Q: What is the target?

A: It is a DUF3243 family protein from Pontibacillus yanchengensis, possibly a single domain of it. The binding site lies mostly on helices, with some loop residues. All structures and outcomes here come from computer prediction, so real binding could differ.

Q: The target sequence is: MGEHIKTVQHLLSKWNSDEGATDEELRSLENALLKTKEEVSETLAMRAENPTEWGISDEEIRDKVNEYMSYNGVYLPEPRIQQIVTYLARFRNDEEKLEQELKIEMSD

The starting design, an 84-residue minibinder, is: SMSEKEKQEFSKKLSDSFMKHHRLAKEYRNNPKLMRIAAEVLSDLADALLELIRNKISAKEADDRLEGAADAYEYIERAAREAR

How do they meet?

A: The binder's first helix lies along the target's I5, V8, Q9, L12, W15 and N16. Its second covers W15 and stretches from L29 to G55. From here on, substitutions are in the binder, and the partners they touch are the target's.

Q: The first design makes S11R and K12R. S11 touches W15 and hydrogen bonds to N16, while K12 only grazes N16. Does this pair impair predicted binding?

A: No, predicted binding improves, and both substitutions are kept. The binder shifts, and R11 lies against L12 and W15 while hydrogen bonding to N16. Its longer reach may help, but the pair is not separated.

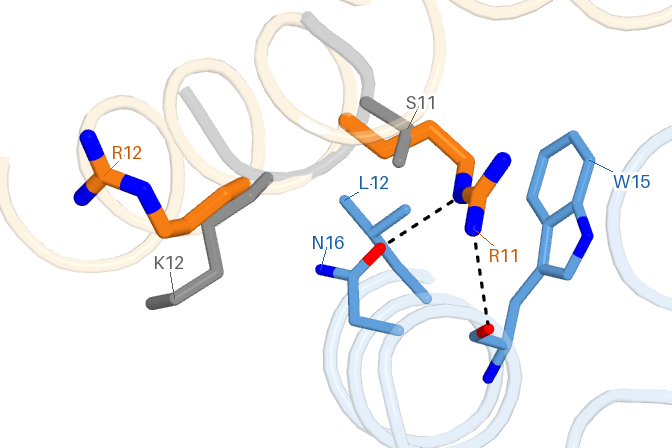
S11R and K12R near target L12, W15 and N16, with old side chains gray, new ones orange and target residues blue. Here and below, any dashes link polar atoms that lie close in one sampled model; some don't hold up in repeat predictions, and the text doesn't count them.

Q: Next come Q8M and S15V. Q8 has no steady partner, and S15 rests on L12. How does modelled binding change?

A: It erodes, so both are dropped. M8 finds no partner, and V15 touches L12 and N16. Valine lacks a hydroxyl for N16 and favors helices only weakly, which may contribute.

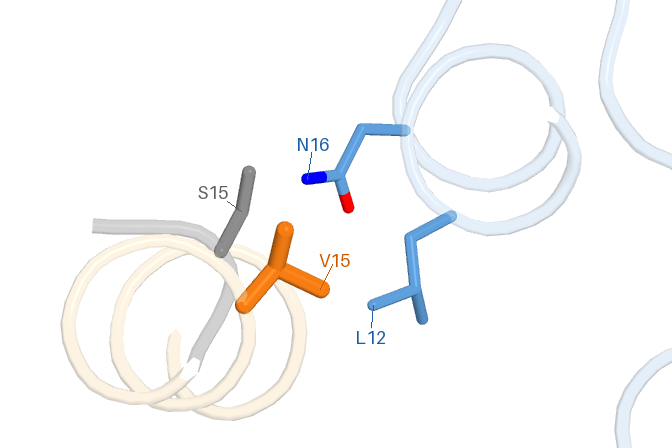
S15V near target L12 and N16.

Q: M35 only brushes M1 and W54. True or false: M35F is predicted to bind less tightly than the best design so far.

A: False; it is predicted to bind more tightly, and is kept. The pose shifts, and F35 nestles against M1, T43, L44 and R47. The broad ring probably covers nonpolar surface that methionine leaves open.

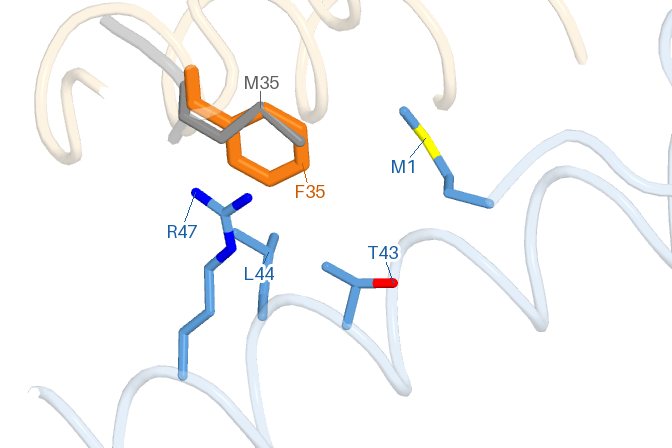
M35F near target M1, T43, L44 and R47.

Q: Consider R29L, F35Y, L52M and I53E. R29 has a backbone hydrogen bond with R47, F35 sits as described, L52 touches W15, and I53 touches W15, L29 and E30. Would predicted binding remain the same?

A: No, it would fall sharply. L29 and M52 in the binder keep their contacts, but Y35 loses M1, and E53 loses the target's L29 and puts negative charge beside E30. That repulsion is a plausible cause among several.

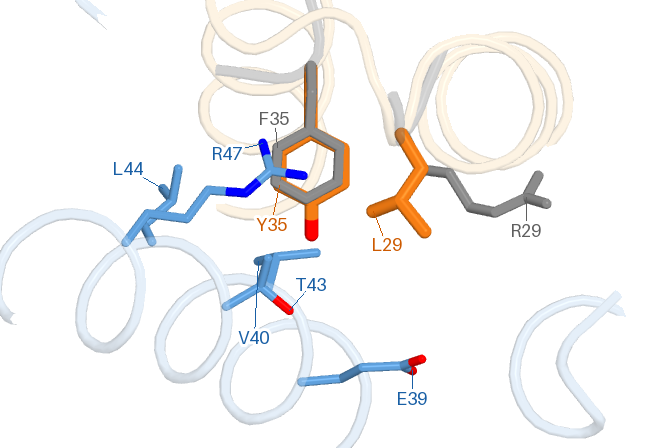
F35Y and R29L near target V40, T43, L44 and R47.

Q: Now take R11H, F18M, R29Y and L52Y. R11 contacts W15 and N16, F18 contacts V8 and L33, R29 bonds to R47, and L52 touches W15. Is modelled binding better or worse?

A: Worse, so none is kept. H11 and Y52 retain their partners, M18 adds I5, and Y29 adds T43 and W54. The binder's R12 and S15 lose hydrogen bonds to N16, and flexible methionine may fit less snugly than a ring.

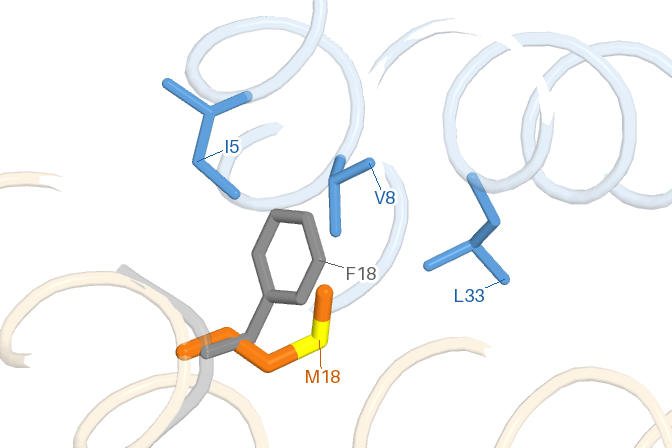
F18M near target I5, V8 and L33.

Q: Another design has R11N, L42M, S43P and L52V. R11 and L52 both touch W15, R11 also N16; L42 skims M1, T36 and V40, and S43 skims K37. Is predicted binding impaired?

A: No, it stays about level, and the best design so far stands. N11 and V52 still touch W15, M42 meets V40, and P43 meets K37 and V40. Gains may offset losses, even with a proline in the helix.

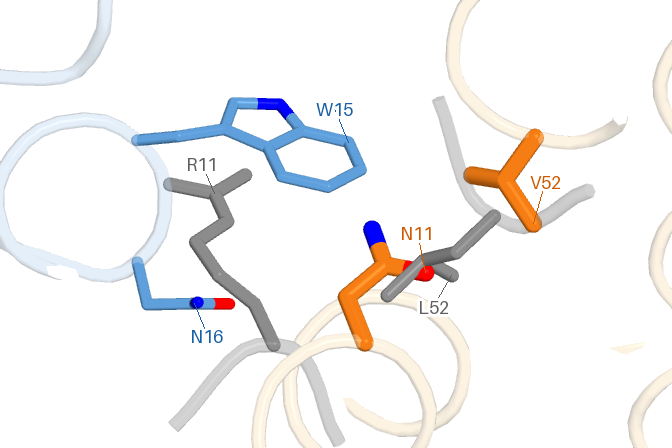
R11N and L52V near target W15 and N16.

Q: Then come M19N, N30R, R36E and D47S. M19 touches I5, Q9 and L12; N30 touches G55 and I56; R36 touches L44; and D47 forms a salt bridge with K37. What happens to computed binding?

A: It strengthens, and all four are carried forward. N19 and the binder's H22 now hydrogen bond to Q9, R30 reaches E60, E36 stays on L44, and S47 hydrogen bonds to K37. Polar pairing with Q9 may help, as may removing positive charge near R47, but neither is isolated.

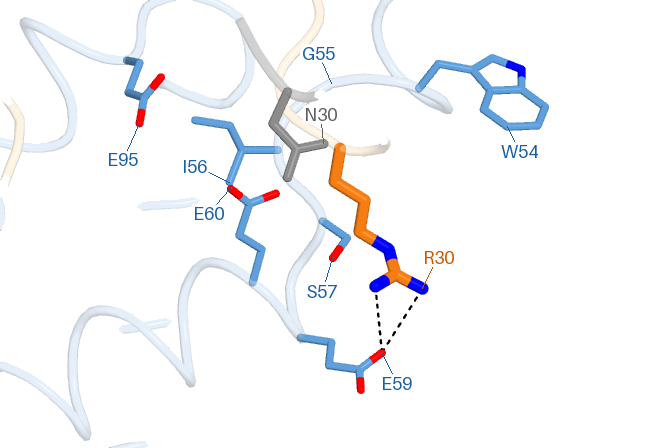
N30R near target G55, I56 and E60.

Q: R30 lies against E60. True or false: reverting it with R30N weakens predicted binding.

A: False; predicted binding is roughly equal, and R30 stays. N30 merely brushes W54, which suggests that the previous gain comes from among the other three substitutions.

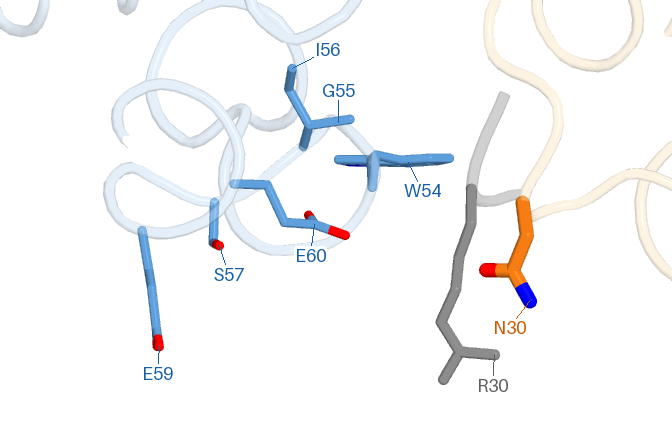
R30N near target W54 and E60.

Q: Suppose R30N, again replacing the E60 partner, comes with R11A, R12K and Y73H. R11 touches W15, R12 hydrogen bonds to N16, and Y73 has no steady partner. Would modelled binding remain the same?

A: Yes, roughly, so nothing is adopted. A11 still touches W15, K12 keeps a backbone bond with N16, N30 grazes G55 and I56, and H73 stays free. Neither arginine at 11 nor at 12 seems essential now.

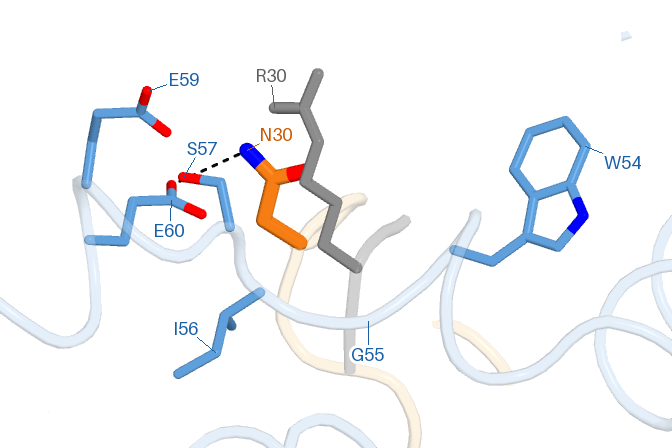
R30N near target G55, I56 and E60.

Q: Take R29M, P32V, F35V and E36D. R29 bonds to R47, P32 rests on G55, F35 covers M1, T43, L44 and R47, and E36 touches L44. Is predicted binding better or worse?

A: Worse, and the set is discarded. V32 reaches R47 and N93, and D36 gains a salt bridge with R47, but M29 loses contact and V35 only grazes R47. Losing the ring is a likely contributor.

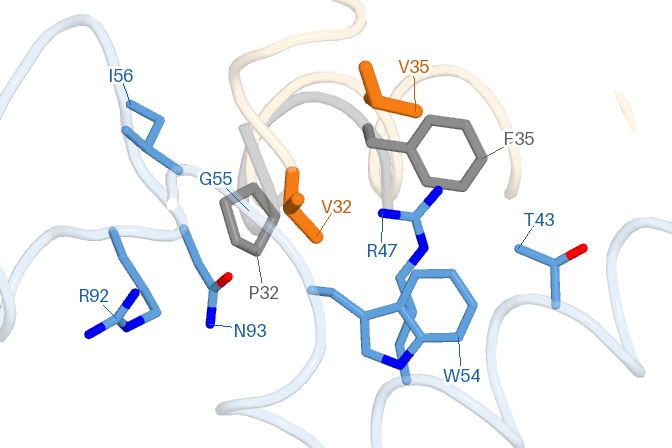
P32V and F35V near target T43, R47, G55 and N93.

Q: Next are R30Y, P32V, E40F and L50K. R30 touches E60, P32 touches G55, E40 skims L44, and L50 sits among E30, L33 and L34. Do they impair modelled binding?

A: Yes, modelled binding is severely impaired. The pose shifts: Y30 meets R47, G55 and E95, V32 moves to D94, F40 has no partner, and K50 keeps only E30. Lysine probably suits the leucine patch poorly, though P32V also recurs from the last design.

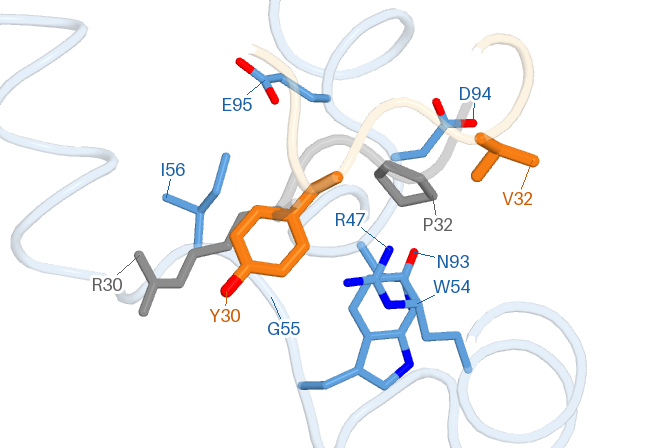
R30Y and P32V near target R47, G55, D94 and E95.

Q: How does R30E, reversing the charge beside E60, change predicted binding?

A: It leaves predicted binding about as is, and is not kept. The binder's E30 has no steady partner, so this loop position seems to contribute little.

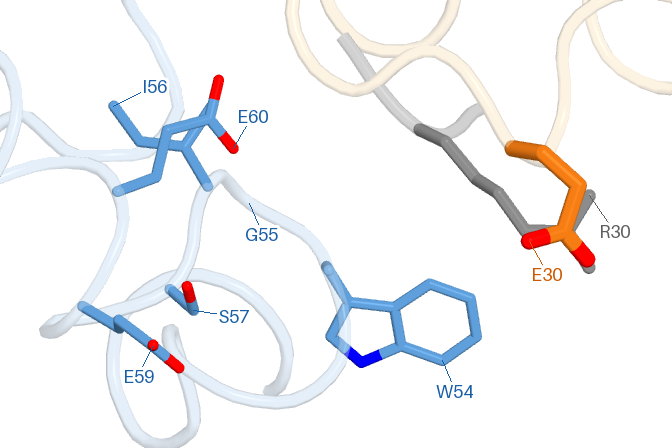
R30E near target W54 and E60.

Q: R12 touches N16 and hydrogen bonds with it. True or false: R12M is expected to bind less tightly than the best design so far.

A: False; expected binding is about equal. M12 keeps the contact and a backbone hydrogen bond, which needs no particular side chain. R12 stays.

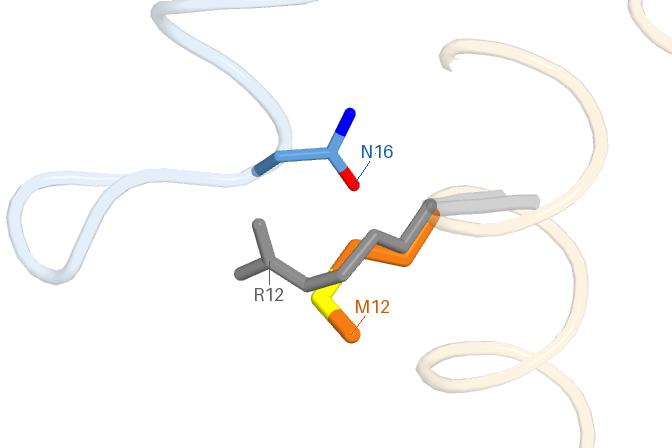
R12M near target N16.

Q: Consider F18N, P32D, A46Q and A83L. F18 contacts I5, V8, Q9, L12 and T36; P32 touches G55; A46 touches K37; and A83 grazes E99. Would predicted binding hold?

A: No, it would drop steeply, with no reliable placement of the binder and so no new contacts to read. Asparagine may leave a largely nonpolar patch uncovered, and glutamine may crowd K37.

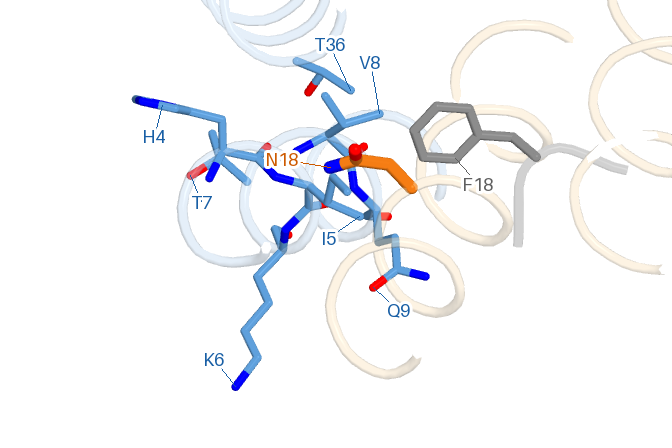
F18N, overlaid on the earlier pose, near target I5, V8, Q9 and T36.

Q: R12F and R30Q replace the partners of N16 and E60. Is computed binding better or worse?

A: Neither; it computes as about equal, so both arginines stay. F12 keeps the backbone bond with N16, and Q30 brushes W54, G55 and I56. Both positions again look tolerant.

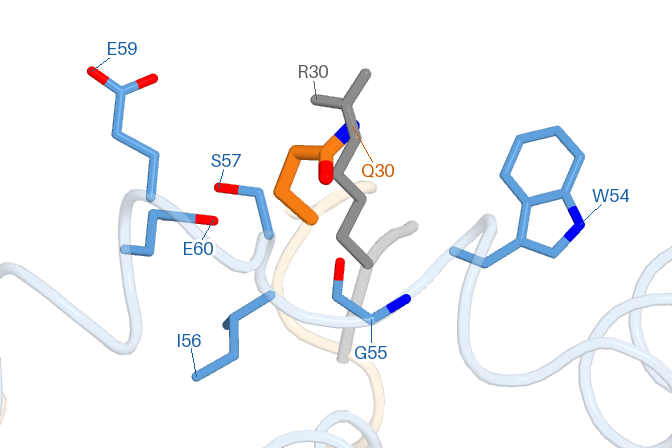
R12F and R30Q are this design's substitutions, with R30Q shown near target W54, G55 and I56.

Q: R54 forms a salt bridge with E30, and A83 grazes E99. Do R54E and A83G impair predicted binding?

A: No, it is left intact, though neither is kept. G83 has no partner, and E54 sits near the like-charged E30. Perhaps water screens these charges.

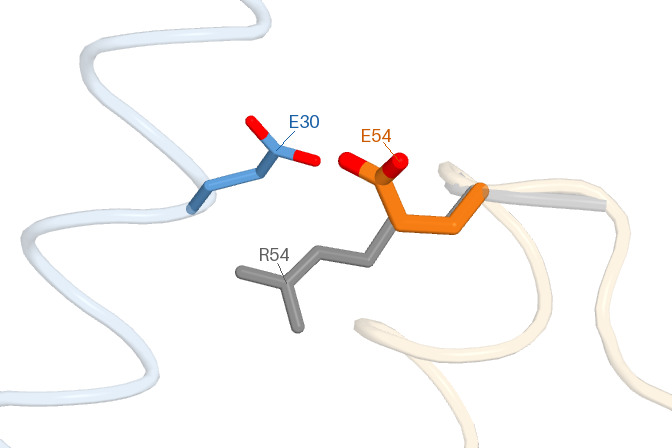
R54E near target E30.

Q: L52 rests on W15. What does L52F do to modelled binding?

A: It leaves it much as it is, and L52 stays. F52 also rests on W15, and the ring apparently offers little beyond leucine.

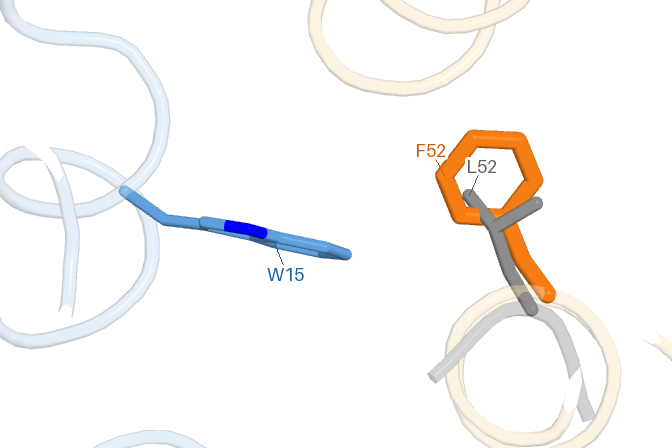
L52F near target W15.

Q: R84 has no steady partner. True or false: R84H lowers predicted affinity.

A: False; predicted affinity is similar, and R84 stays. H84 only skims Q100, so this chain end is probably peripheral.

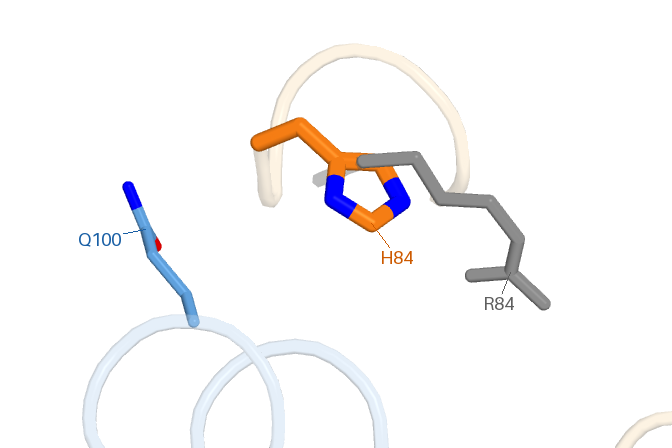
R84H near target Q100.

Q: Take N31G, A46L, S47H and L49N. N31 grazes E95, A46 touches K37, S47 hydrogen bonds to K37, and L49 contacts L12 and L33. Would predicted binding remain the same?

A: No, it would decrease greatly, and the binder's position becomes too uncertain to assign contacts. Larger residues may crowd K37, and asparagine is a poor match for two leucines, but the causes cannot be separated.

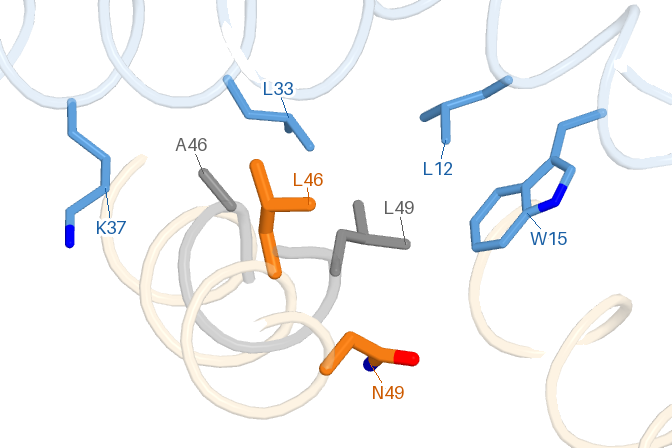
A46L and L49N, overlaid on the earlier pose, near target L12, W15, L33 and K37.

Q: Which design is best overall?

A: The one carrying S11R, K12R, M19N, N30R, M35F, R36E and D47S. It is predicted to bind far better than the start, with a confidently modelled interface.

Its sequence is: SMSEKEKQEFRRKLSDSFNKHHRLAKEYRRNPKLFEIAAEVLSDLASALLELIRNKISAKEADDRLEGAADAYEYIERAAREAR

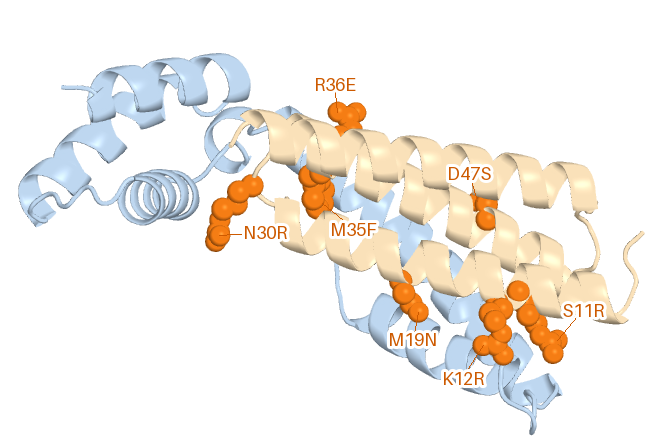
The final complex, target pale blue and binder pale orange, with side chains that differ from the start as orange spheres.

Q: What does this target want from a binder?

A: The predictions favor nonpolar anchors with polar partners alongside. The clearest case is phenylalanine at binder position 35, against the target's M1, T43, L44 and R47. The binder's F18 covers the target's I5, V8 and L12, while its L49, L50 and I53 cover W15, L29, L33 and L34. Around these, the binder's S15 hydrogen bonds to N16, N19 and H22 to Q9, and S47 to K37. Binder positions 12, 30, 52, 54 and 84 tolerate the replacements tried, even the loss of a salt bridge.

The predictions argue against polar or charged residues at binder positions 18, 49, 50 and 53, bulk at 46, and replacing P32 or F35. Those warnings come from combined substitutions, so each is an inference.